User: The target is a polymerase nucleotidyl transferase domain-containing protein from Eubacteriales.

Its sequence is: MRHSWKCVTNERFKNQQYIFPTQQADVLRLVQGAKNDHNVKRIIIFGSSVTAQCNPWSDIDVYFEEEKDLLHFSFAGIEAAVDFWTNFTVDEALLAEIEEKGVCVYER

The starting binder is this nanobody: QVQLVETGGGLVQTGGSLRLSCKASGRTISSFKMGWFRQAPGKERDFVAKITWNSGSTTYADSVKGRFTISRDNASNMVYLLMNNLKPEDTAVYYCAAAERFDVDLYYPDGADYWGQGTQVTVSS

Backbone model:
Amino acid sequence: MRHSWKCVTNERFKNQQYIFPTQQADVLRLVQGAKNDHNVKRIIIFGSSVTAQCNPWSDIDVYFEEEKDLLHFSFAGIEAAVDFWTNFTVDEALLAEIEEKGVCVYER
Amino acid sequence: QVQLVETGGGLVQTGGSLRLSCKASGRTISSFKMGWFRQAPGKERDFVAKITWNSGSTTYADSVKGRFTISRDNASNMVYLLMNNLKPEDTAVYYCAAAERFDVDLYYPDGADYWGQGTQVTVSS
């Protein structure tokens, strides 16, 4: 994680300092959703959201690690466009990049 | 090697519609973030619309929101821009763009790895 930023939300989450500030509120909502979903083991944020190239119109690239392949995530209240993968949909090359460059924001 | 070719531009009356197509060759569009930009005479290349890599979520410039629709068809290797209720200020050369890097965003031209040649759209009063 090359860049760290000021944490700008009232509630903190894991590794929040490595998430671009304008996206921290949206990522917090993803984490809050995961706390209510026992099938979610980890959430890893990657792509521009964890770099200095992020801007207010950037999408959020998200990896969800699930116990079982259950398809339903709520993105209610999230402003950014969300693009997501799971351990059941990601290919090996992308998973390696996610593990190398991503920021884990939730782990059960 | 990736090539992007835009088609579907032309002359249309105010209030009319056009559908732009972007055909990718060399590699599949499932390997890219995809988007559209436009450039009016004497202006810089401006963001129009983008579509996410996997889930198909879309983002639009405020000036086109509600009138334009971006879509992709990975099976035919095509990206589309449906433009409804066209206005004279929509007159521009429209460019298809692709980005293969996750650590950049296709909102700014600097994020694009590949560009099409452009297709002219002219909206008459």
């Amino acid at each position: 994680m090359r860049h760290s930023w000021k944490c700008v939300t009232n509630e903190r989450f894991k590794n929040q300092q490595y998430i671009f500030p304008t996206q921290q509120a949206d990522v917090l909502r993803l984490v809050q959703g995961a706390k209510n979903d026992h099938n979610v083991k980890r959430i890893i944020i990657f792509g521009s959201s964890v770099t200095a190239q992020c801007n207010p119109w950037s999408d959020i690239d998200v990896y969800f690690e699930e116990e079982k392949d259950l398809l339903h995530f709520s993105f209610a209240g999230i402003e950014a466009a969300v693009d997501f993968w799971t351990n059941f949909t990601v290919d090996e090359a992308l998973l390696a990049e996610i593990e190398e460059k991503g920021v884990c924001v939730y782990e059960r | 090697q990736v090539q992007l070719v835009e088609t579907g531009g032309g002359l249309v009356q105010t209030g009319g519609s056009l559908r732009l197509s972007c055909k990718a060759s060399g590699r599949t569009i499932s390997s890219f973030k995809m988007g559209w930009f436009r450039q009016a005479p004497g202006k810089e290349r401006d963001f129009v619309a983008k579509i996410t890599w996997n889930s198909g979520s879309t983002t639009y410039a405020d000036s086109v929101k509600g009138r334009f629709t971006i879509s992709r068809d990975n099976a035919s290797n095509m990206v589309y821009l449906l433009m409804n209720n066209l206005k004279p200020e929509d007159t521009a050369v429209y460019y298809c763009a692709a980005a293969e890097r996750f650590d950049v965003d296709l909102y700014y031209p600097d994020g694009a790895d590949y560009w099409g040649q452009g297709t002219q759209v002219t909206v008459s009063s």

What is the site like?

Advisor: It includes a target strand running from V82 to W85, loop residues such as S48, T51, W57 and D59, and the helical residues L94, E97 and K101. Numbering is sequential along each chain, with no antibody scheme. All structures and binding effects here are computed, not measured.

User: What does N54->L/S57->R in the nanobody's CDR2 do?

Advisor: This candidate is expected to be a weaker binder than the start. Neither can be placed reliably on the target, so contacts offer no explanation.

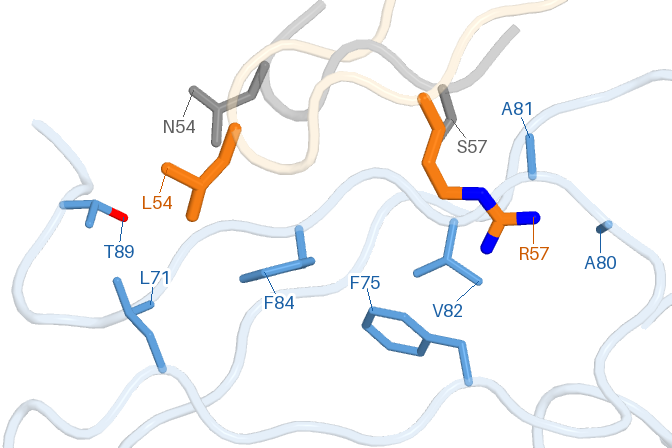
Binder substitutions N54->L/S57->R near target A81, V82 and F84, with old side chains gray, new ones orange and target residues blue. The close-ups each come from a single predicted structure, whose polar contacts are dashed; the text goes by what most predictions agree on, which may be fewer bonds.

User: And T52->N, in the same loop?

Advisor: It is also expected to bind more weakly. An amide replaces a small branched side chain, but the binding geometry stays uncertain.

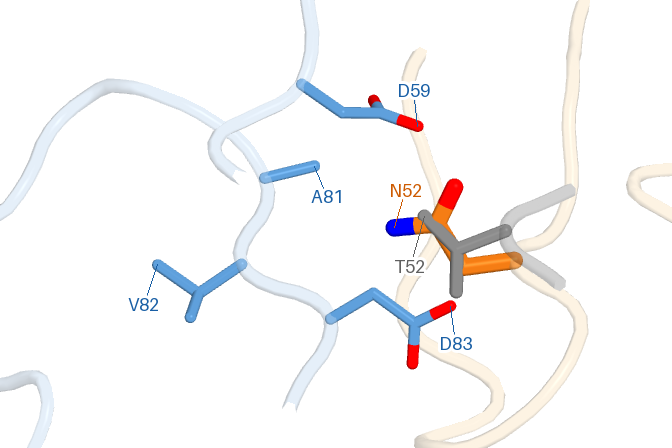
Binder T52->N with target D59 and D83.

User: What about K50->R/S57->D/T59->N?

Advisor: A weaker binder is expected from these CDR2 substitutions too, again with no dependable structure to interpret. The start remains the current lead.

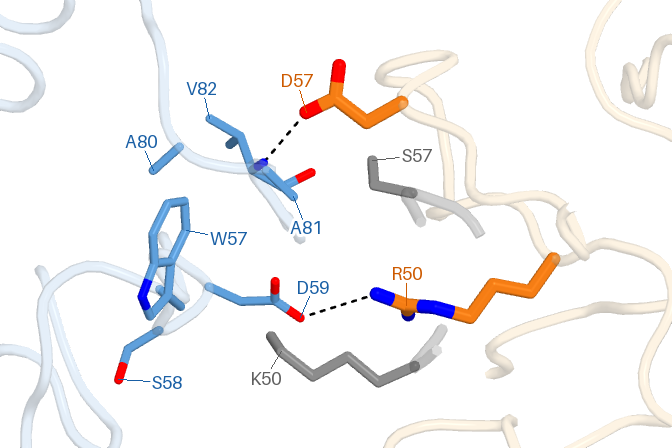
Binder K50->R/S57->D with target W57, D59 and A81.

User: How does W53->R/S57->L/D103->E fare?

Advisor: It is expected to be a much stronger binder and becomes the current lead. The nanobody now has a well-defined position. In CDR2, its R53 backbone hydrogen-bonds to target D83, and its L57 rests against target A81 and V82. In CDR3, its E103 touches target T51, bonds to it through the binder backbone, and forms a salt bridge with target K101, despite the target's negative E97 nearby. Glutamate's extra reach may allow that bridge, but no substitution can be credited individually.

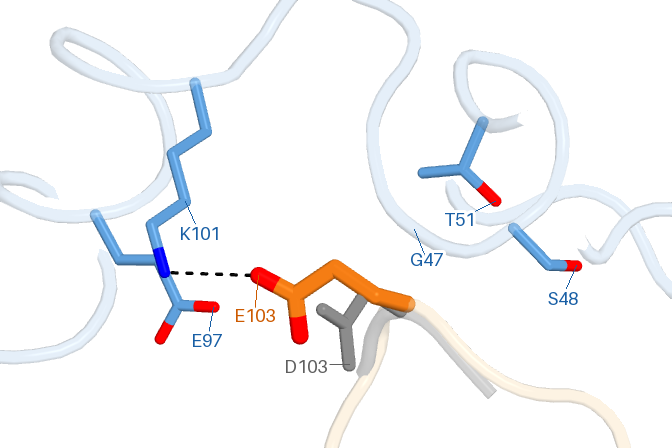
Binder D103->E with target T51, E97 and K101.

User: What happens with L57->S?

Advisor: Restoring serine is expected to give a stronger binder, and this is the new current lead. Binder S57 still touches target A81 and trades packing against target V82 for a hydrogen bond to its backbone. Binder S55 also gains contact with target F84. A small residue may fit better beside this strand. Leucine was evidently unnecessary, so the gain over the start belongs to W53->R/D103->E.

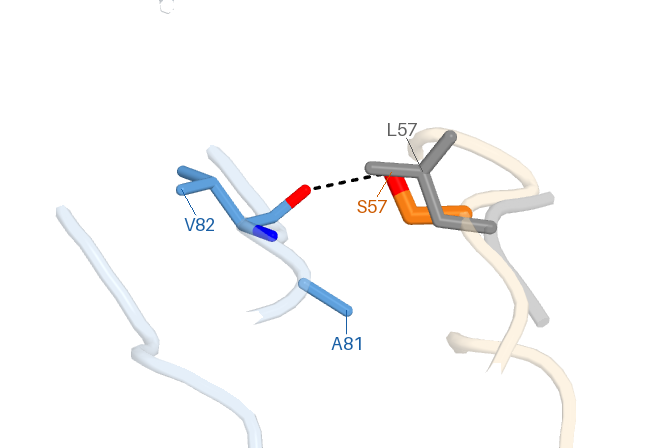
Binder L57->S with target A81 and V82.

User: And T52->R?

Advisor: This is expected to be a much weaker binder. Binder T52 sits against target D59 and D83, and with arginine the nanobody no longer has a reliable placement. A positive charge might seem suited to two aspartates, but there is probably too little room.

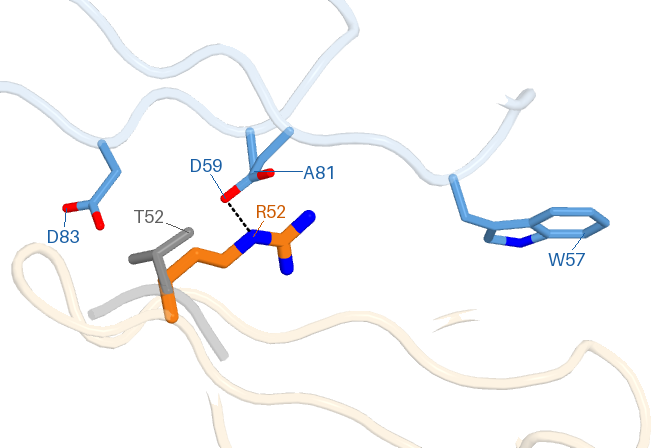
Binder T52->R with target W57, D59 and D83.

User: What does N54->R/D105->S/Y107->V do?

Advisor: Much weaker binding is expected. Binder R54 keeps the asparagine's contacts with target D83, F84 and W85, binder V107 still meets target W57, and binder R53 gains contact with target W85. Binder S105 keeps a hydrogen bond to target N55 and avoids the like charge of target D59, but stops touching target S58. Elsewhere, binder S55 loses packing and a hydrogen bond with target D83, and binder F102 loses its backbone bond to target S48. These indirect losses may matter, though their cause is not isolated.

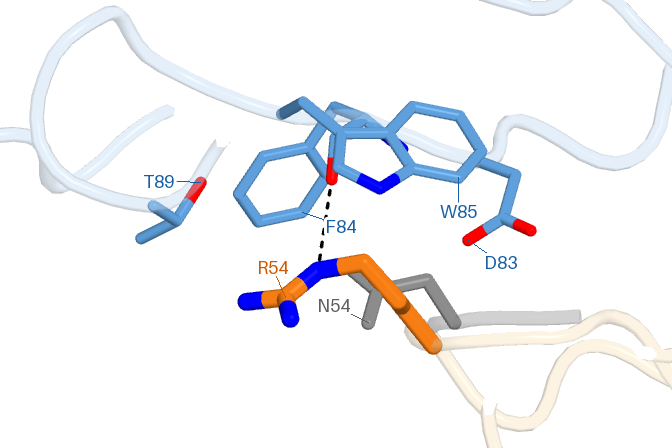
Binder N54->R with target D83, F84 and W85.

User: How about K33->R/E103->T?

Advisor: The candidate is expected to be far weaker than the current lead. In CDR1, binder R33 keeps lysine's salt bridge to target D59 and adds one to D61. Binder T103, however, only grazes target S48, T51 and Q53, giving up the bond to T51 and the bridge to K101. That loss plausibly outweighs the gains, although neither substitution appears alone.

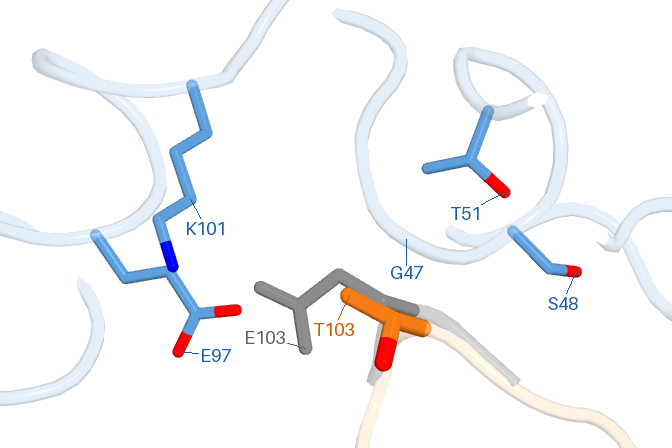
Binder E103->T with target T51, E97 and K101.

User: And S55->R?

Advisor: Binding is expected to be about the same, so the current lead stays. Binder R55 keeps its backbone bond to target D83 and lies against D83 and F84, but lacks serine's other hydrogen bonds to target V82 and D83. The longer side chain may compensate through packing.

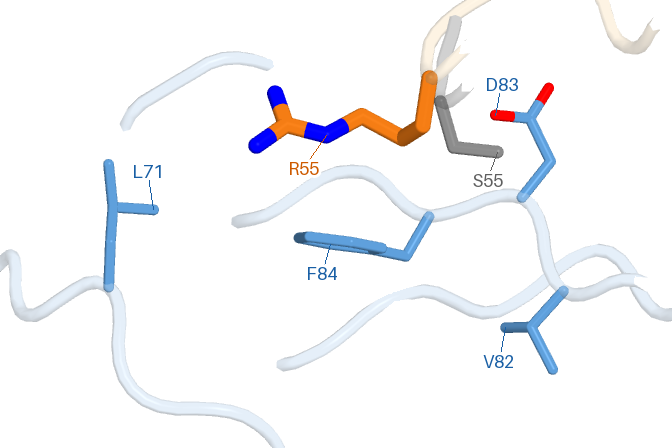
Binder S55->R with target V82, D83 and F84.

User: What comes of N54->G/D105->S?

Advisor: A much weaker binder is expected, with no trustworthy placement. In the current lead, binder N54 engages target D83 through W85, while binder D105 meets target N55 and S58. Trimming both may loosen two loops at once, with glycine adding flexibility.

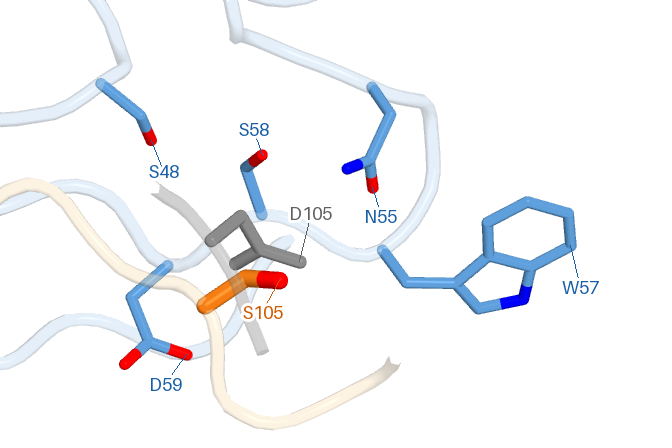
Binder D105->S with target N55, S58 and D59.

User: What about S55->Y/Y108->I?

Advisor: This pair is expected to bind much more weakly. Binder Y55 reaches target F75 but forfeits the same hydrogen bonds as arginine did. In CDR3, binder I108 loses the tyrosine's contact with target N55. New links from binder K50 and D105 to target D59 do not rescue it. Since arginine is tolerated at binder position 55, the rigid ring there or the loss of Y108 is a likelier cause than the missing bonds.

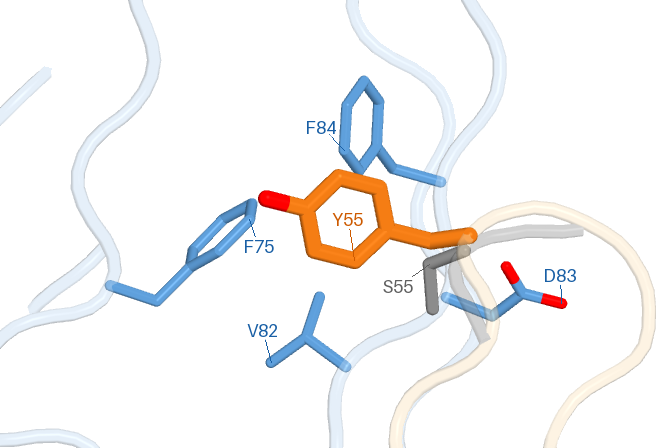
Binder S55->Y with target F75, D83 and F84.

User: And R53->H?

Advisor: It is expected to be a much weaker binder. Binder H53 keeps the backbone bond to target D83 and adds contact with W85. Binder K33 gains a salt bridge to target D61, while binder S55 loses packing with target D83. These contacts do not explain so large a drop, though arginine's charge may suit the acidic surroundings.

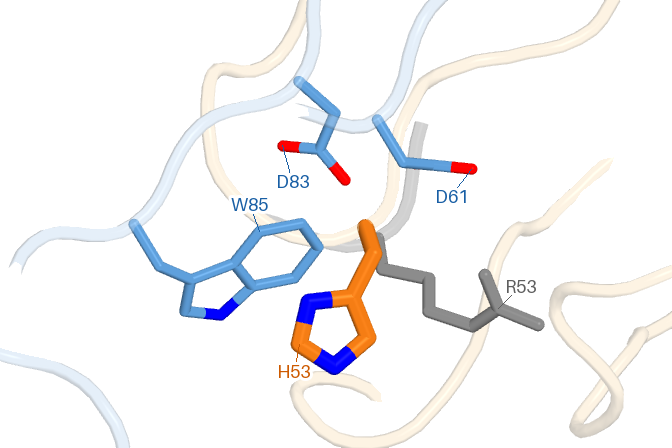
Binder R53->H with target D61, D83 and W85.

User: How does S57->A/V104->I do?

Advisor: It is expected to be a stronger binder, and both substitutions enter the current lead. Binder A57 still touches target A81, without serine's bond to V82. Binder I104 settles against target Q53, which valine only brushed. Binder R53 also gains contact with target W85, and binder D105 bonds to the backbone of target D59. Better packing may be responsible, but the two contributions cannot be separated.

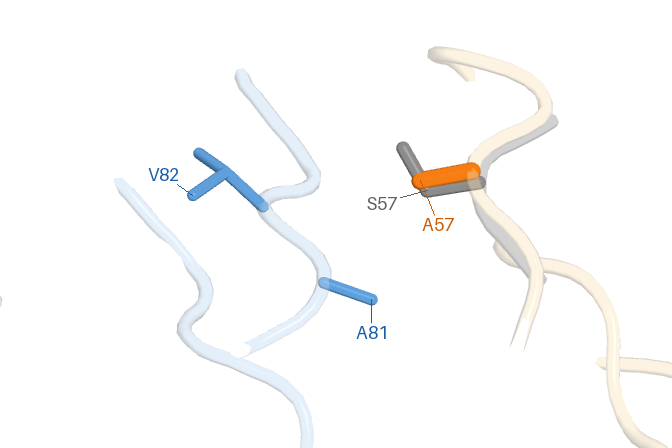
Binder S57->A with target A81 and V82.

User: What does R53->Y/N54->G do?

Advisor: Far weaker binding is expected, and the nanobody's position becomes uncertain. Both original residues bond to target D83 through their backbones and lean on W85, so replacing them together probably disturbs CDR2's hold on the strand.

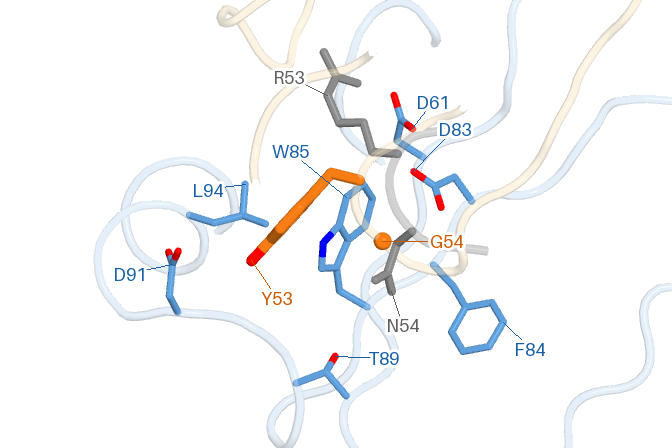
Binder R53->Y/N54->G with target D83, F84 and W85.

User: And F32->Y, in CDR1?

Advisor: Expected binding is essentially unchanged, and the substitution is not kept. Neither ring makes lasting contact with the target, so the added hydroxyl presumably has no partner there.

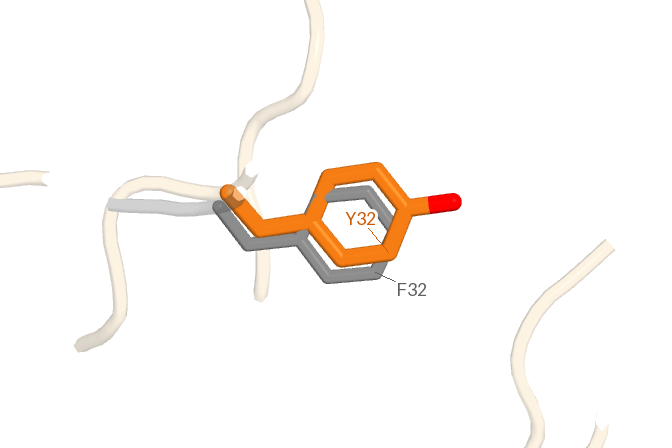
Binder F32->Y, with no target residue close enough to draw.

User: What about R53->L?

Advisor: This candidate is expected to be a weaker binder. Binder L53 preserves the backbone bond to target D83 but loses contact with W85, while binder K33 gains a bridge to target D61. Histidine and leucine both keep that backbone bond yet fall short, which suggests that arginine's charge or length matters.

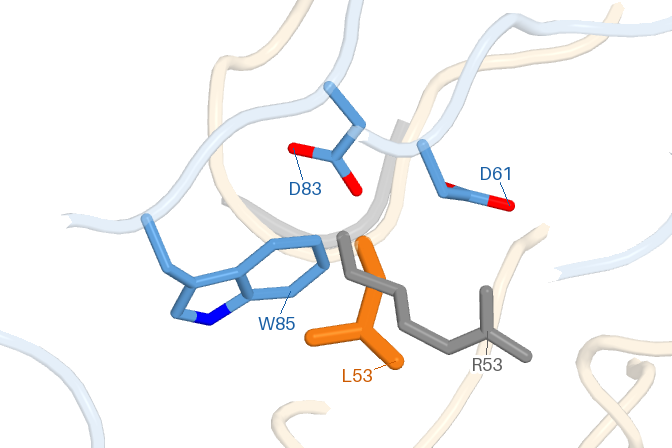
Binder R53->L with target D61, D83 and W85.

User: Which design is best overall?

Advisor: The one carrying W53->R/S57->A/D103->E/V104->I. It is expected to be a much stronger binder than the start, and its interface is predicted with confidence.

Its sequence is: QVQLVETGGGLVQTGGSLRLSCKASGRTISSFKMGWFRQAPGKERDFVAKITRNSGATTYADSVKGRFTISRDNASNMVYLLMNNLKPEDTAVYYCAAAERFEIDLYYPDGADYWGQGTQVTVSS

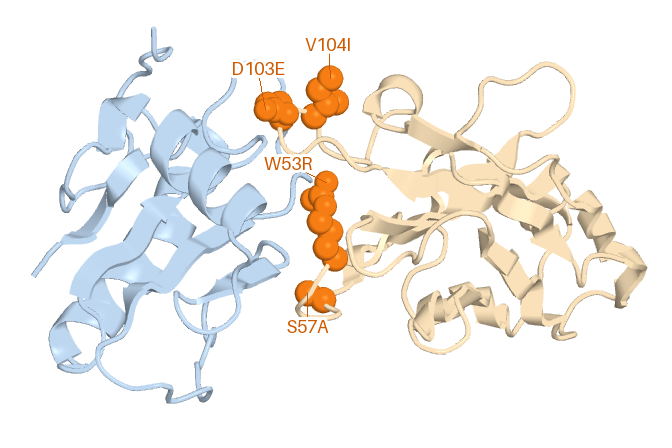
The whole final complex, with the target pale blue, the binder pale orange and side chains that differ from the start as orange spheres.

User: What does this target want from a binder?

Advisor: The predictions favor a CDR2 that hydrogen-bonds along the target's V82 to W85 strand, with compact T52, arginine at 53, asparagine at 54 and a small residue at 57. Binder K33 and K50 supply positive charge to target D59.

In CDR3, they favor glutamate at 103 reaching target K101, and isoleucine at 104 against target Q53. Binder F102 lies among target F46, W85 and L94, while binder D105, Y107 and Y108 cover the target loop from N55 to D59. Support for these CDR3 residues and for binder N54 comes from contacts or combined substitutions, so it is less direct.

The predictions argue against enlarging binder T52, replacing R53, or making combinations that shorten E103 or D105 or remove those two tyrosines. Extra contacts alone are a poor guide, since several candidates gain them and are still expected to bind more weakly.